# A nanobody interface on a Bacteroidota DUF3575 protein

The binder covers a stretch of β-strands and neighbouring loops on a DUF3575 domain-containing protein from Bacteroidota, a surface that mixes aromatic, aliphatic and charged side chains. All structures and binding effects described here are computed, and none has been measured.

Target sequence: MRKITIAVLLFFSLVQYAQAQNEGYQGKKWGAEVNILWPIFPGNIYKGQVTYETWRQNDLAGDVYVGFHIRPFEFREDEGEFSNYALTFGYRQFFWKGLHAEIYQAIGPGFNRNNVIDGKDYNSWDYEVGLLLGYRLELFRKEKRDKMKFSPYLSTQHGFYYLAAQSNPHPIRNFEGEQPIYFGTINLGVRF

Starting nanobody: EVQLLESGGGEVQPGGSLRLSCAASGFTGTFDFMSWYRQAPGKQREWVSTILDDGDTYYAESVKGRFTISRDNAKNTLYLQMSSLRAEDTAVYYCAAYYKINEYFSPPGYRFRVYWGQGTLVTVKP

The two are predicted to dock like this:
């Protein structure tokens, strides 16, 4: 009896807290965010995007996004040089508070110079597809958010990707057969 | 600690042959690929040949038909059989061994850890 009562009270407390987190944006359908982890770790990788909430029904919502991924040539002794640039796009399905599932896609050119296997240069376009689970944490409660022009948030996503297509395969890519590959993100963003 | 030790360098007449060896220690797996590089005096290091763990081989155009790369995965040893040697083959020859790494929380990419030997001198007399 006490265990059931405690569980019921804890459940209602979690629901009330979750309701406060999932109050949505008052008229703020747009967002912009940047990955704050990859410029620092592993370093020299930049990703950002603009988001738009296309629909909302109570706790369910959908966001689309378009953005970029930039990995300039990395200085690494004797590994050859690699860089890539991509248009990123996808969809986030929010299903409970800040929890969401995401389909991630990226397409763009990749460049490899002095390939460490055969000494050749390669230029390719690449297409990547990923599936992620994530969480968006609103930094302010709705009452204060409604007074702000820009409502800040943090988010994180974790999941896997596949290199789905490559226009000019090269020997290093043969080792990508160990898919899916796990990765994660941490973002700082604003809704407006 | 992974260490690579080259051997087999020396002096040879034009048209002669040498066999270089590179023994790896301190590594319990199989390297994804291994390569030979060379550096002539006053020049940048250049790629010579690569062999993958499945036995596929690659050669620079300047050495095709004259050099043969091989490896013994059981001994973690890389070989380079050099024949029809020319004066322009005079260089310090370096062994390199690569294995793929996957960095947590990074975007996917072609990342390798590379280990280098100290080099062995090959001199082809004019």

Numbering runs sequentially along each chain and follows no antibody scheme. Mutations are always in the binder. Each mutant is built from, and compared with, the working design, meaning the best one so far.

## CDR1 and the start of CDR3

The first mutant combines F33Y and K100I. Binder F33 rests against target V116, I117 and F175, while K100 lies on F175 and hydrogen-bonds to its backbone. The pair is predicted to destabilize the complex severely. No reliable pose emerges, so contacts cannot show whether the added hydroxyl or the lost lysine is responsible.

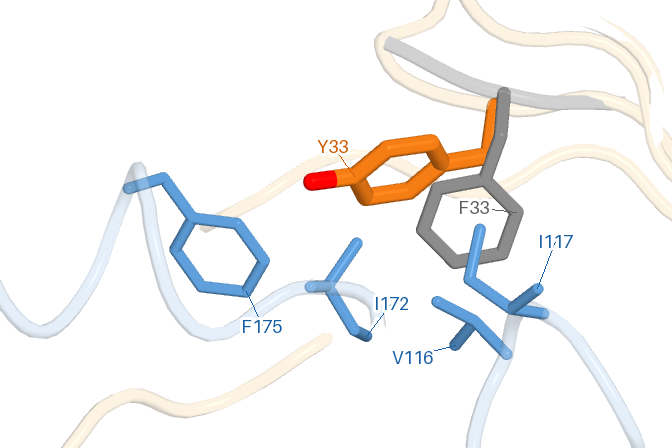
F33Y beside target V116, I117, I172 and F175, with the old side chain gray, the new one orange and target residues blue. Throughout, dashed lines are the polar contacts of just the one model drawn; only those that persist from model to model count as bonds in the text.

## Along CDR3

P107K, P108D and Y110P rewrite the middle of CDR3. P107 touches target W38, P42 and I45; P108 touches target Y161, and its backbone hydrogen-bonds to R71; Y110 lies against target F82, H170, I172, R173 and E176. This mutant outperforms the start in silico and becomes the working design.

The pose shifts. K107 keeps the proline's partners, adds target Y161 and F183, and forms a salt bridge with E128. D108 pairs with target R71 and R76, P110 rests on target E178, and binder T50 gains a hydrogen bond to the target V116 backbone. Charge matching probably helps, with lysine's long hydrocarbon stem also suiting the aromatic surroundings, but no single mutation can be credited.

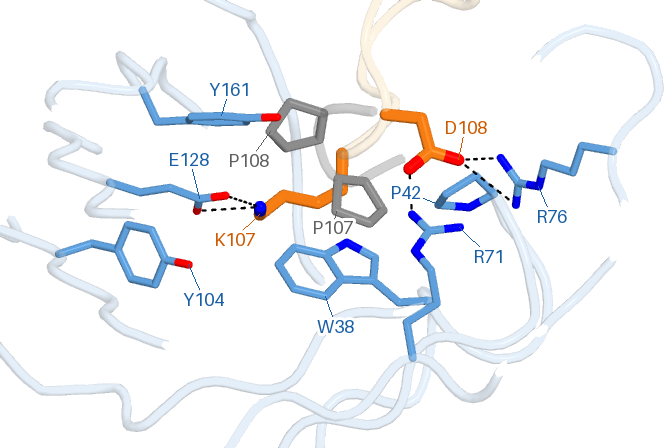
P107K and P108D among target W38, P42, R71, R76, Y104, E128 and Y161.

F112Y and R113K are conservative exchanges. F112 now lies on target D78 and hydrogen-bonds to it through its backbone, while R113 has no lasting partner. Together they are predicted to stabilize the complex, and both are carried forward. Y112 keeps the D78 contacts and also reaches target I172, and binder D108 gains a backbone hydrogen bond to target R173. The loop may sit better, though either mutation could be the cause.

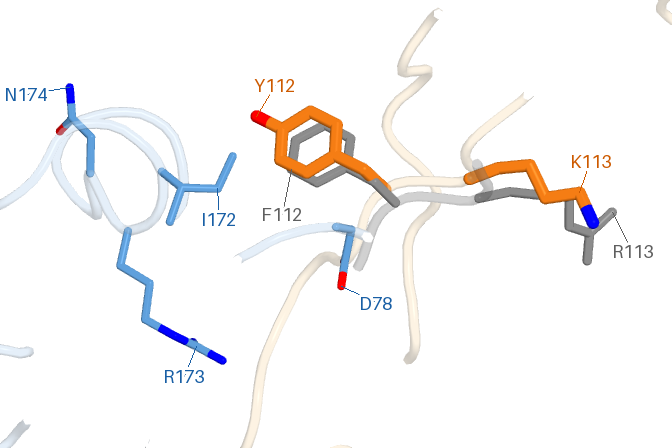
F112Y and R113K with target D78, I172, R173 and N174.

Y104R comes paired with D108I. Binder Y104 only grazes target F41, whereas D108 touches target P42 and forms salt bridges with R71, R76 and R173. In silico, the mutant underperforms by a wide margin. R104 makes a backbone hydrogen bond with target Y182. I108 lies on target F41 and P42 without any salt bridge, and binder K107 loses target P42 and I45. Leaving the arginines without their acidic partner is a likely cost.

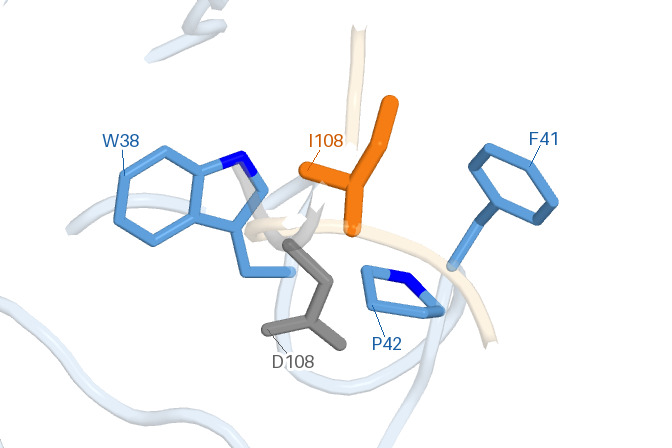
D108I near target W38, F41 and P42, with the old binder laid onto the new pose.

Y104F removes the hydroxyl from the same lightly engaged tyrosine, and R111A shortens an arginine that lies against target R76 and forms a salt bridge with D78. The combination is predicted to destabilize the complex. F104 still grazes target F41, A111 hardly reaches D78, and binder W116 loses its hydrogen bond to target E77. The arginine's contacts seem to outweigh any repulsion from R76, although Y104F may contribute.

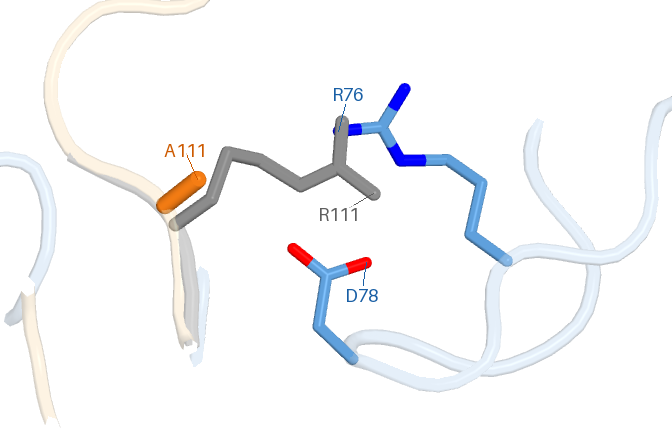
R111A beside target R76 and D78.

Y112F and K113H revisit the tyrosine lying on target D78 and I172 and its unengaged neighbour. Predicted stability is essentially unchanged, and the working design stays. F112 makes the same contacts as tyrosine, and H113 finds no steady partner. The hydroxyl therefore looks dispensable, which leaves the earlier gain at these positions only partly explained.

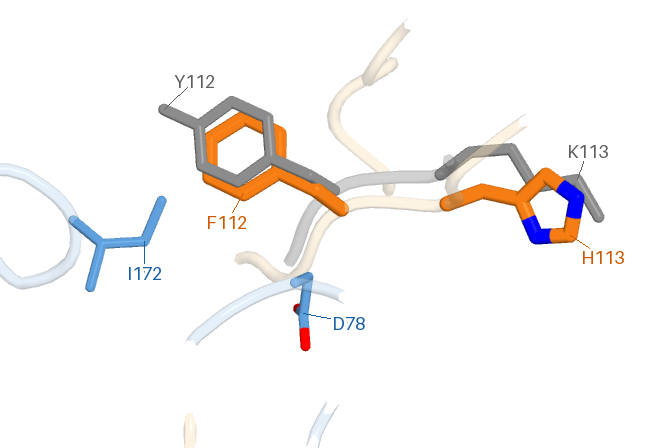
Y112F and K113H with target D78 and I172.

## The hydrophobic patches and their neighbours

F33R, F105L and P110I span two loops. F33 now sits on target V116, I117 and I172; F105 skims target F41, H158 and Y182 through G184; P110 rests on target E178. The mutant strongly underperforms in silico. R33 retains only I117, L105 settles on H158, and I110 scarcely meets E178. Binder T50, L52 and Y58 also lose contacts, suggesting that a charge at position 33 may disturb this nonpolar patch.

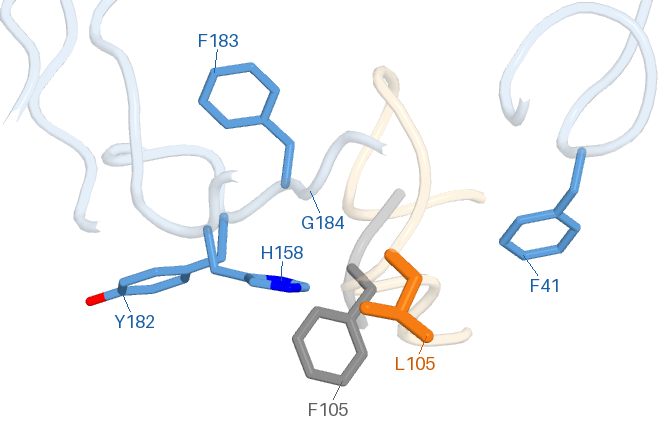
F105L with target F41, H158, Y182, F183 and G184.

Another mutant carries F105V, K107D and V114N. F105 makes only glancing contacts, K107 lies among the target's nonpolar side chains and pairs with its E128, and V114 leans on target E77 and D78. A large destabilization is predicted. D107 still touches target W38 and Y161 and hydrogen-bonds to H69, but the salt bridge is gone. V105 just brushes target F183, and N114 disengages. A short acid plausibly fits poorly near E128, though the other mutations may share the blame.

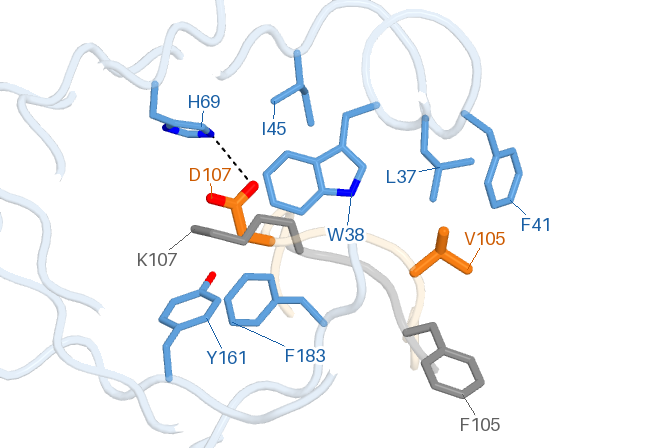
K107D and F105V among target L37, W38, F41, I45, H69, Y161 and F183.

T50V and L52F in CDR2 accompany Y104K. T50 hydrogen-bonds to the backbone of target V116 and I117, L52 touches I117, and binder Y104 grazes target F41. This set falls far behind the working design in silico. V50 and F52 both still contact I117, and K104 remains peripheral. Valine matches threonine's shape but lacks its hydroxyl, so the lost hydrogen bonds are one likely cost; extra bulk at 52 may be another.

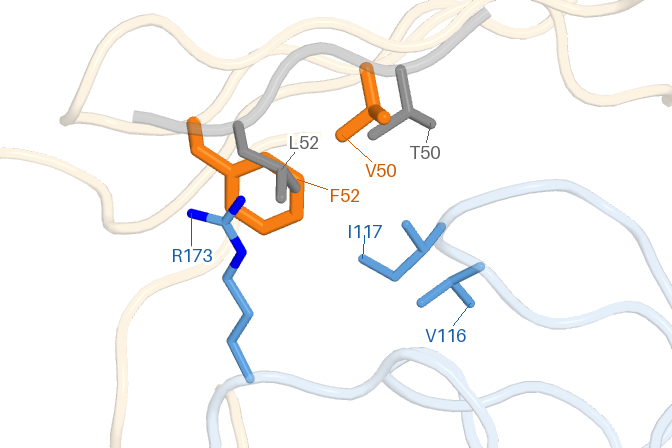
T50V and L52F beside target V116, I117 and R173.

F33M replaces the ring on target V116, I117 and I172, while S106F enlarges a serine touching target F41. The two are predicted to destabilize the complex greatly. M33 loses V116. F106 adds target P42, but binder K107 loses that same residue, and D108 loses its backbone hydrogen bond to target R173. The new ring may gain its contact at its neighbours' expense.

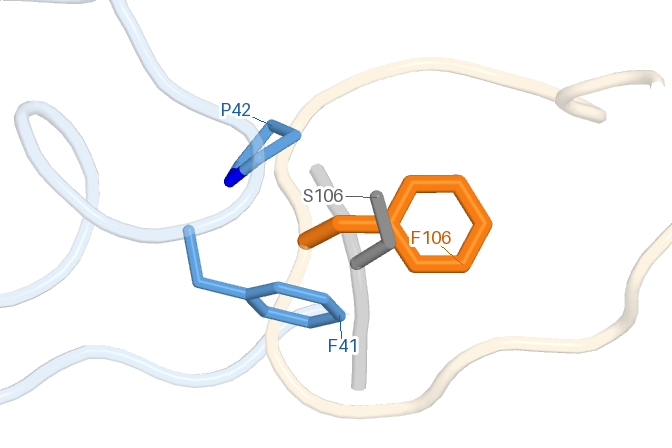
S106F against target F41 and P42.

L52Y and Y112F alter the leucine on target I117 and the tyrosine on target D78 and I172. The mutant underperforms heavily in silico. Y52 keeps I117 and adds target R173, F112 trades I172 for target N174, and binder D108 loses its backbone bond to R173. Because Y112F is tolerated alongside K113H, suspicion falls on the larger residue at 52, though these modest contact changes hardly explain so large a drop.

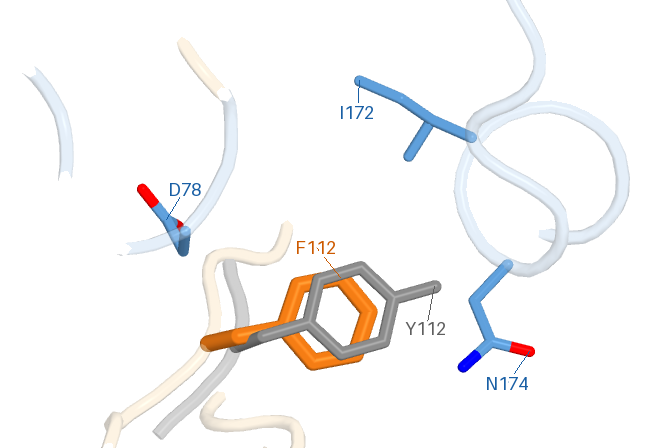
Y112F with target D78, I172 and N174.

## The charged patch and the flanking loops

F33Y, at the ring covering target V116, I117 and I172, is now paired with D108P, which restores the starting proline in place of the aspartate facing the target's arginines. The prediction is a severe destabilization. The mutant cannot be placed reliably on the target, so there are no contacts to interpret. Removing the acid may matter, but both mutants containing F33Y lack a dependable pose, making the hydroxyl suspect too.

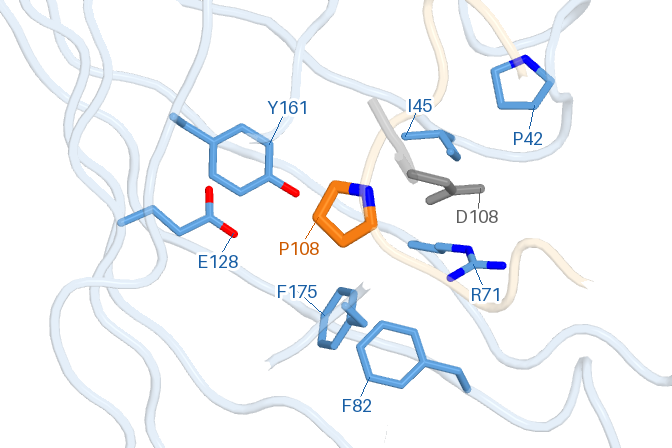
D108P with target P42, I45, R71, F82, E128, Y161 and F175.

F105R puts a charge where phenylalanine skims target F41 and nearby strands, and R111E reverses the charge paired with target D78. In silico, this mutant underperforms badly. R105 ends up near the like-charged target R76, E111 barely reaches D78, and binder K107 and D108 both lose target P42. Repulsion at either position could be displacing the loop.

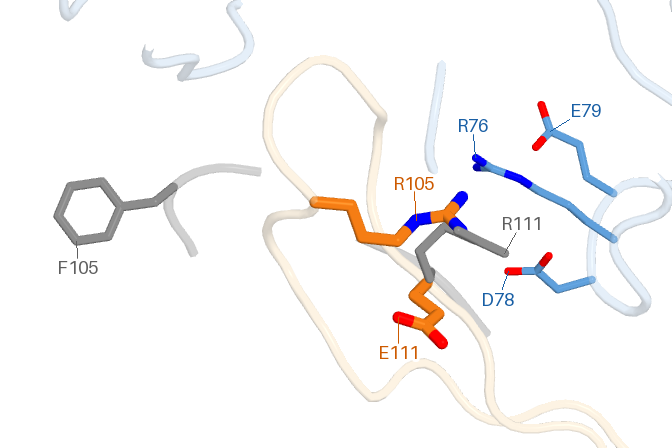
F105R and R111E near target R76, D78 and E79, with the old binder laid onto the new pose.

T50N, L52Y and Y58L change the CDR2 residues surrounding target I117; T50 also bonds to the backbone there, and Y58 touches target D118. The trio is predicted to destabilize the complex sharply. None of the new residues holds a steady contact, and binder F33 loses target V116, I117 and I172. This side of the interface appears to come away, and new polar contacts in CDR3 do not compensate.

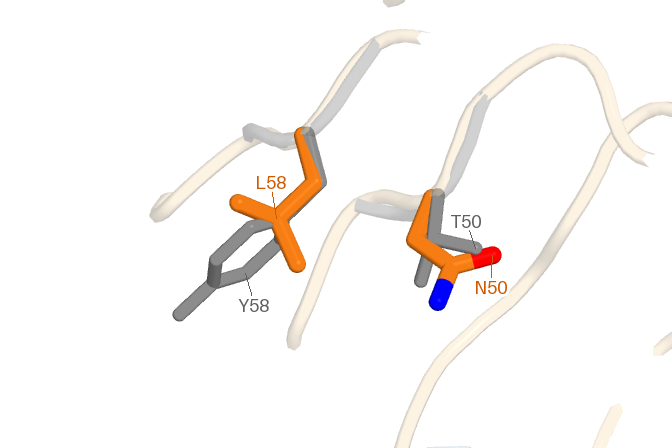
T50N and Y58L, with the old binder laid onto the new pose and no target residue close enough to draw.

S35N, S106K and Y112H affect a serine grazing target V116, the serine on target F41, and the tyrosine on target D78 and I172. The mutant underperforms the working design in silico. N35 gains a hydrogen bond to the V116 backbone and K106 adds target P42, but H112 loses I172. As in the S106F mutant, binder K107 loses P42 and D108 loses its backbone bond to target R173, which again suggests crowding from position 106.

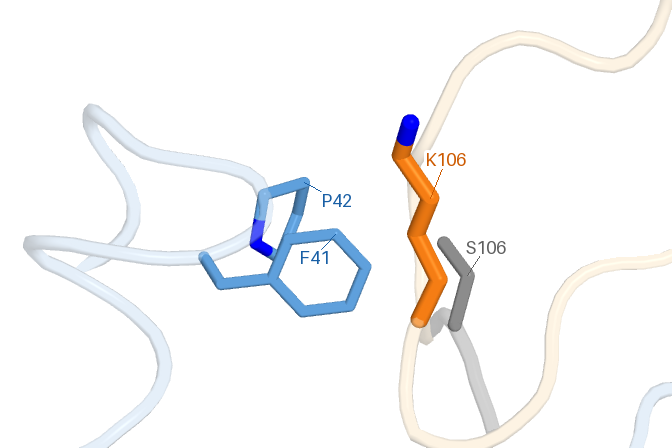
S106K against target F41 and P42.

K100Y, S106H and D108E change a lysine now paired with target E178, the serine on target F41, and the aspartate bridging target R71, R76 and R173. They are predicted to destabilize the complex strongly. Y100 touches target N174 and E178 without a salt bridge, and H106 hydrogen-bonds to target W38. E108 keeps only the R71 salt bridge and lies near the like-charged target E128. Placement of the acid may matter as much as its charge, although D108E is not tested alone.

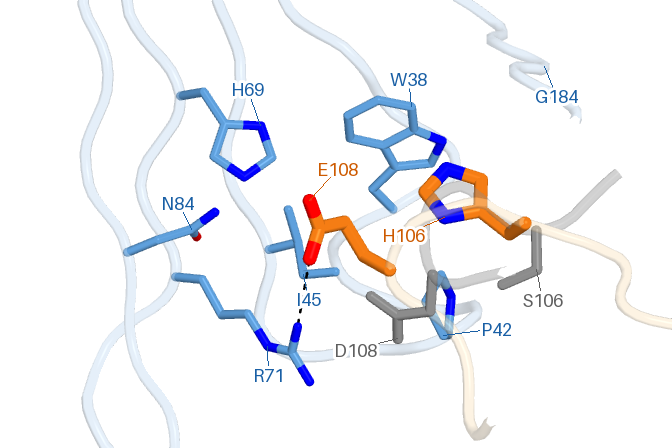
D108E and S106H among target W38, P42, I45, H69, R71, N84 and G184.

## The whole interface

The best design overall carries P107K, P108D, Y110P, F112Y and R113K. It far outperforms the start in silico, and its interface is predicted with moderate confidence.

Final nanobody: EVQLLESGGGEVQPGGSLRLSCAASGFTGTFDFMSWYRQAPGKQREWVSTILDDGDTYYAESVKGRFTISRDNAKNTLYLQMSSLRAEDTAVYYCAAYYKINEYFSKDGPRYKVYWGQGTLVTVKP

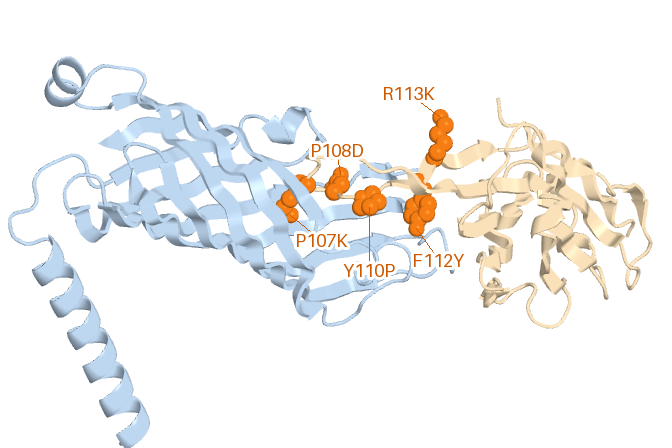
The final complex, with the target pale blue, the binder pale orange and side chains that differ from the start as orange spheres.

Every mutant changes several residues, so preferences at single positions remain inferences. In CDR3, the predictions favor charges that complement the target: a lysine at 107 running past target W38 and Y161 to E128, and an aspartate at 108 among target R71, R76 and R173. They also favor keeping binder R111 and K100 opposite target D78 and E178, respectively. Position 106 fares best as a small serine, and either tyrosine or phenylalanine appears to serve at 112.

Around target V116 and I117, the predictions favor the original, mostly nonpolar cradle: phenylalanine at binder position 33, leucine at 52, tyrosine at 58, and a threonine at 50 whose hydroxyl can bond to the target backbone. They disfavor replacing F33, placing rings at 52, enlarging 106, and removing or reversing the paired charges, even when the replacement makes new contacts of its own.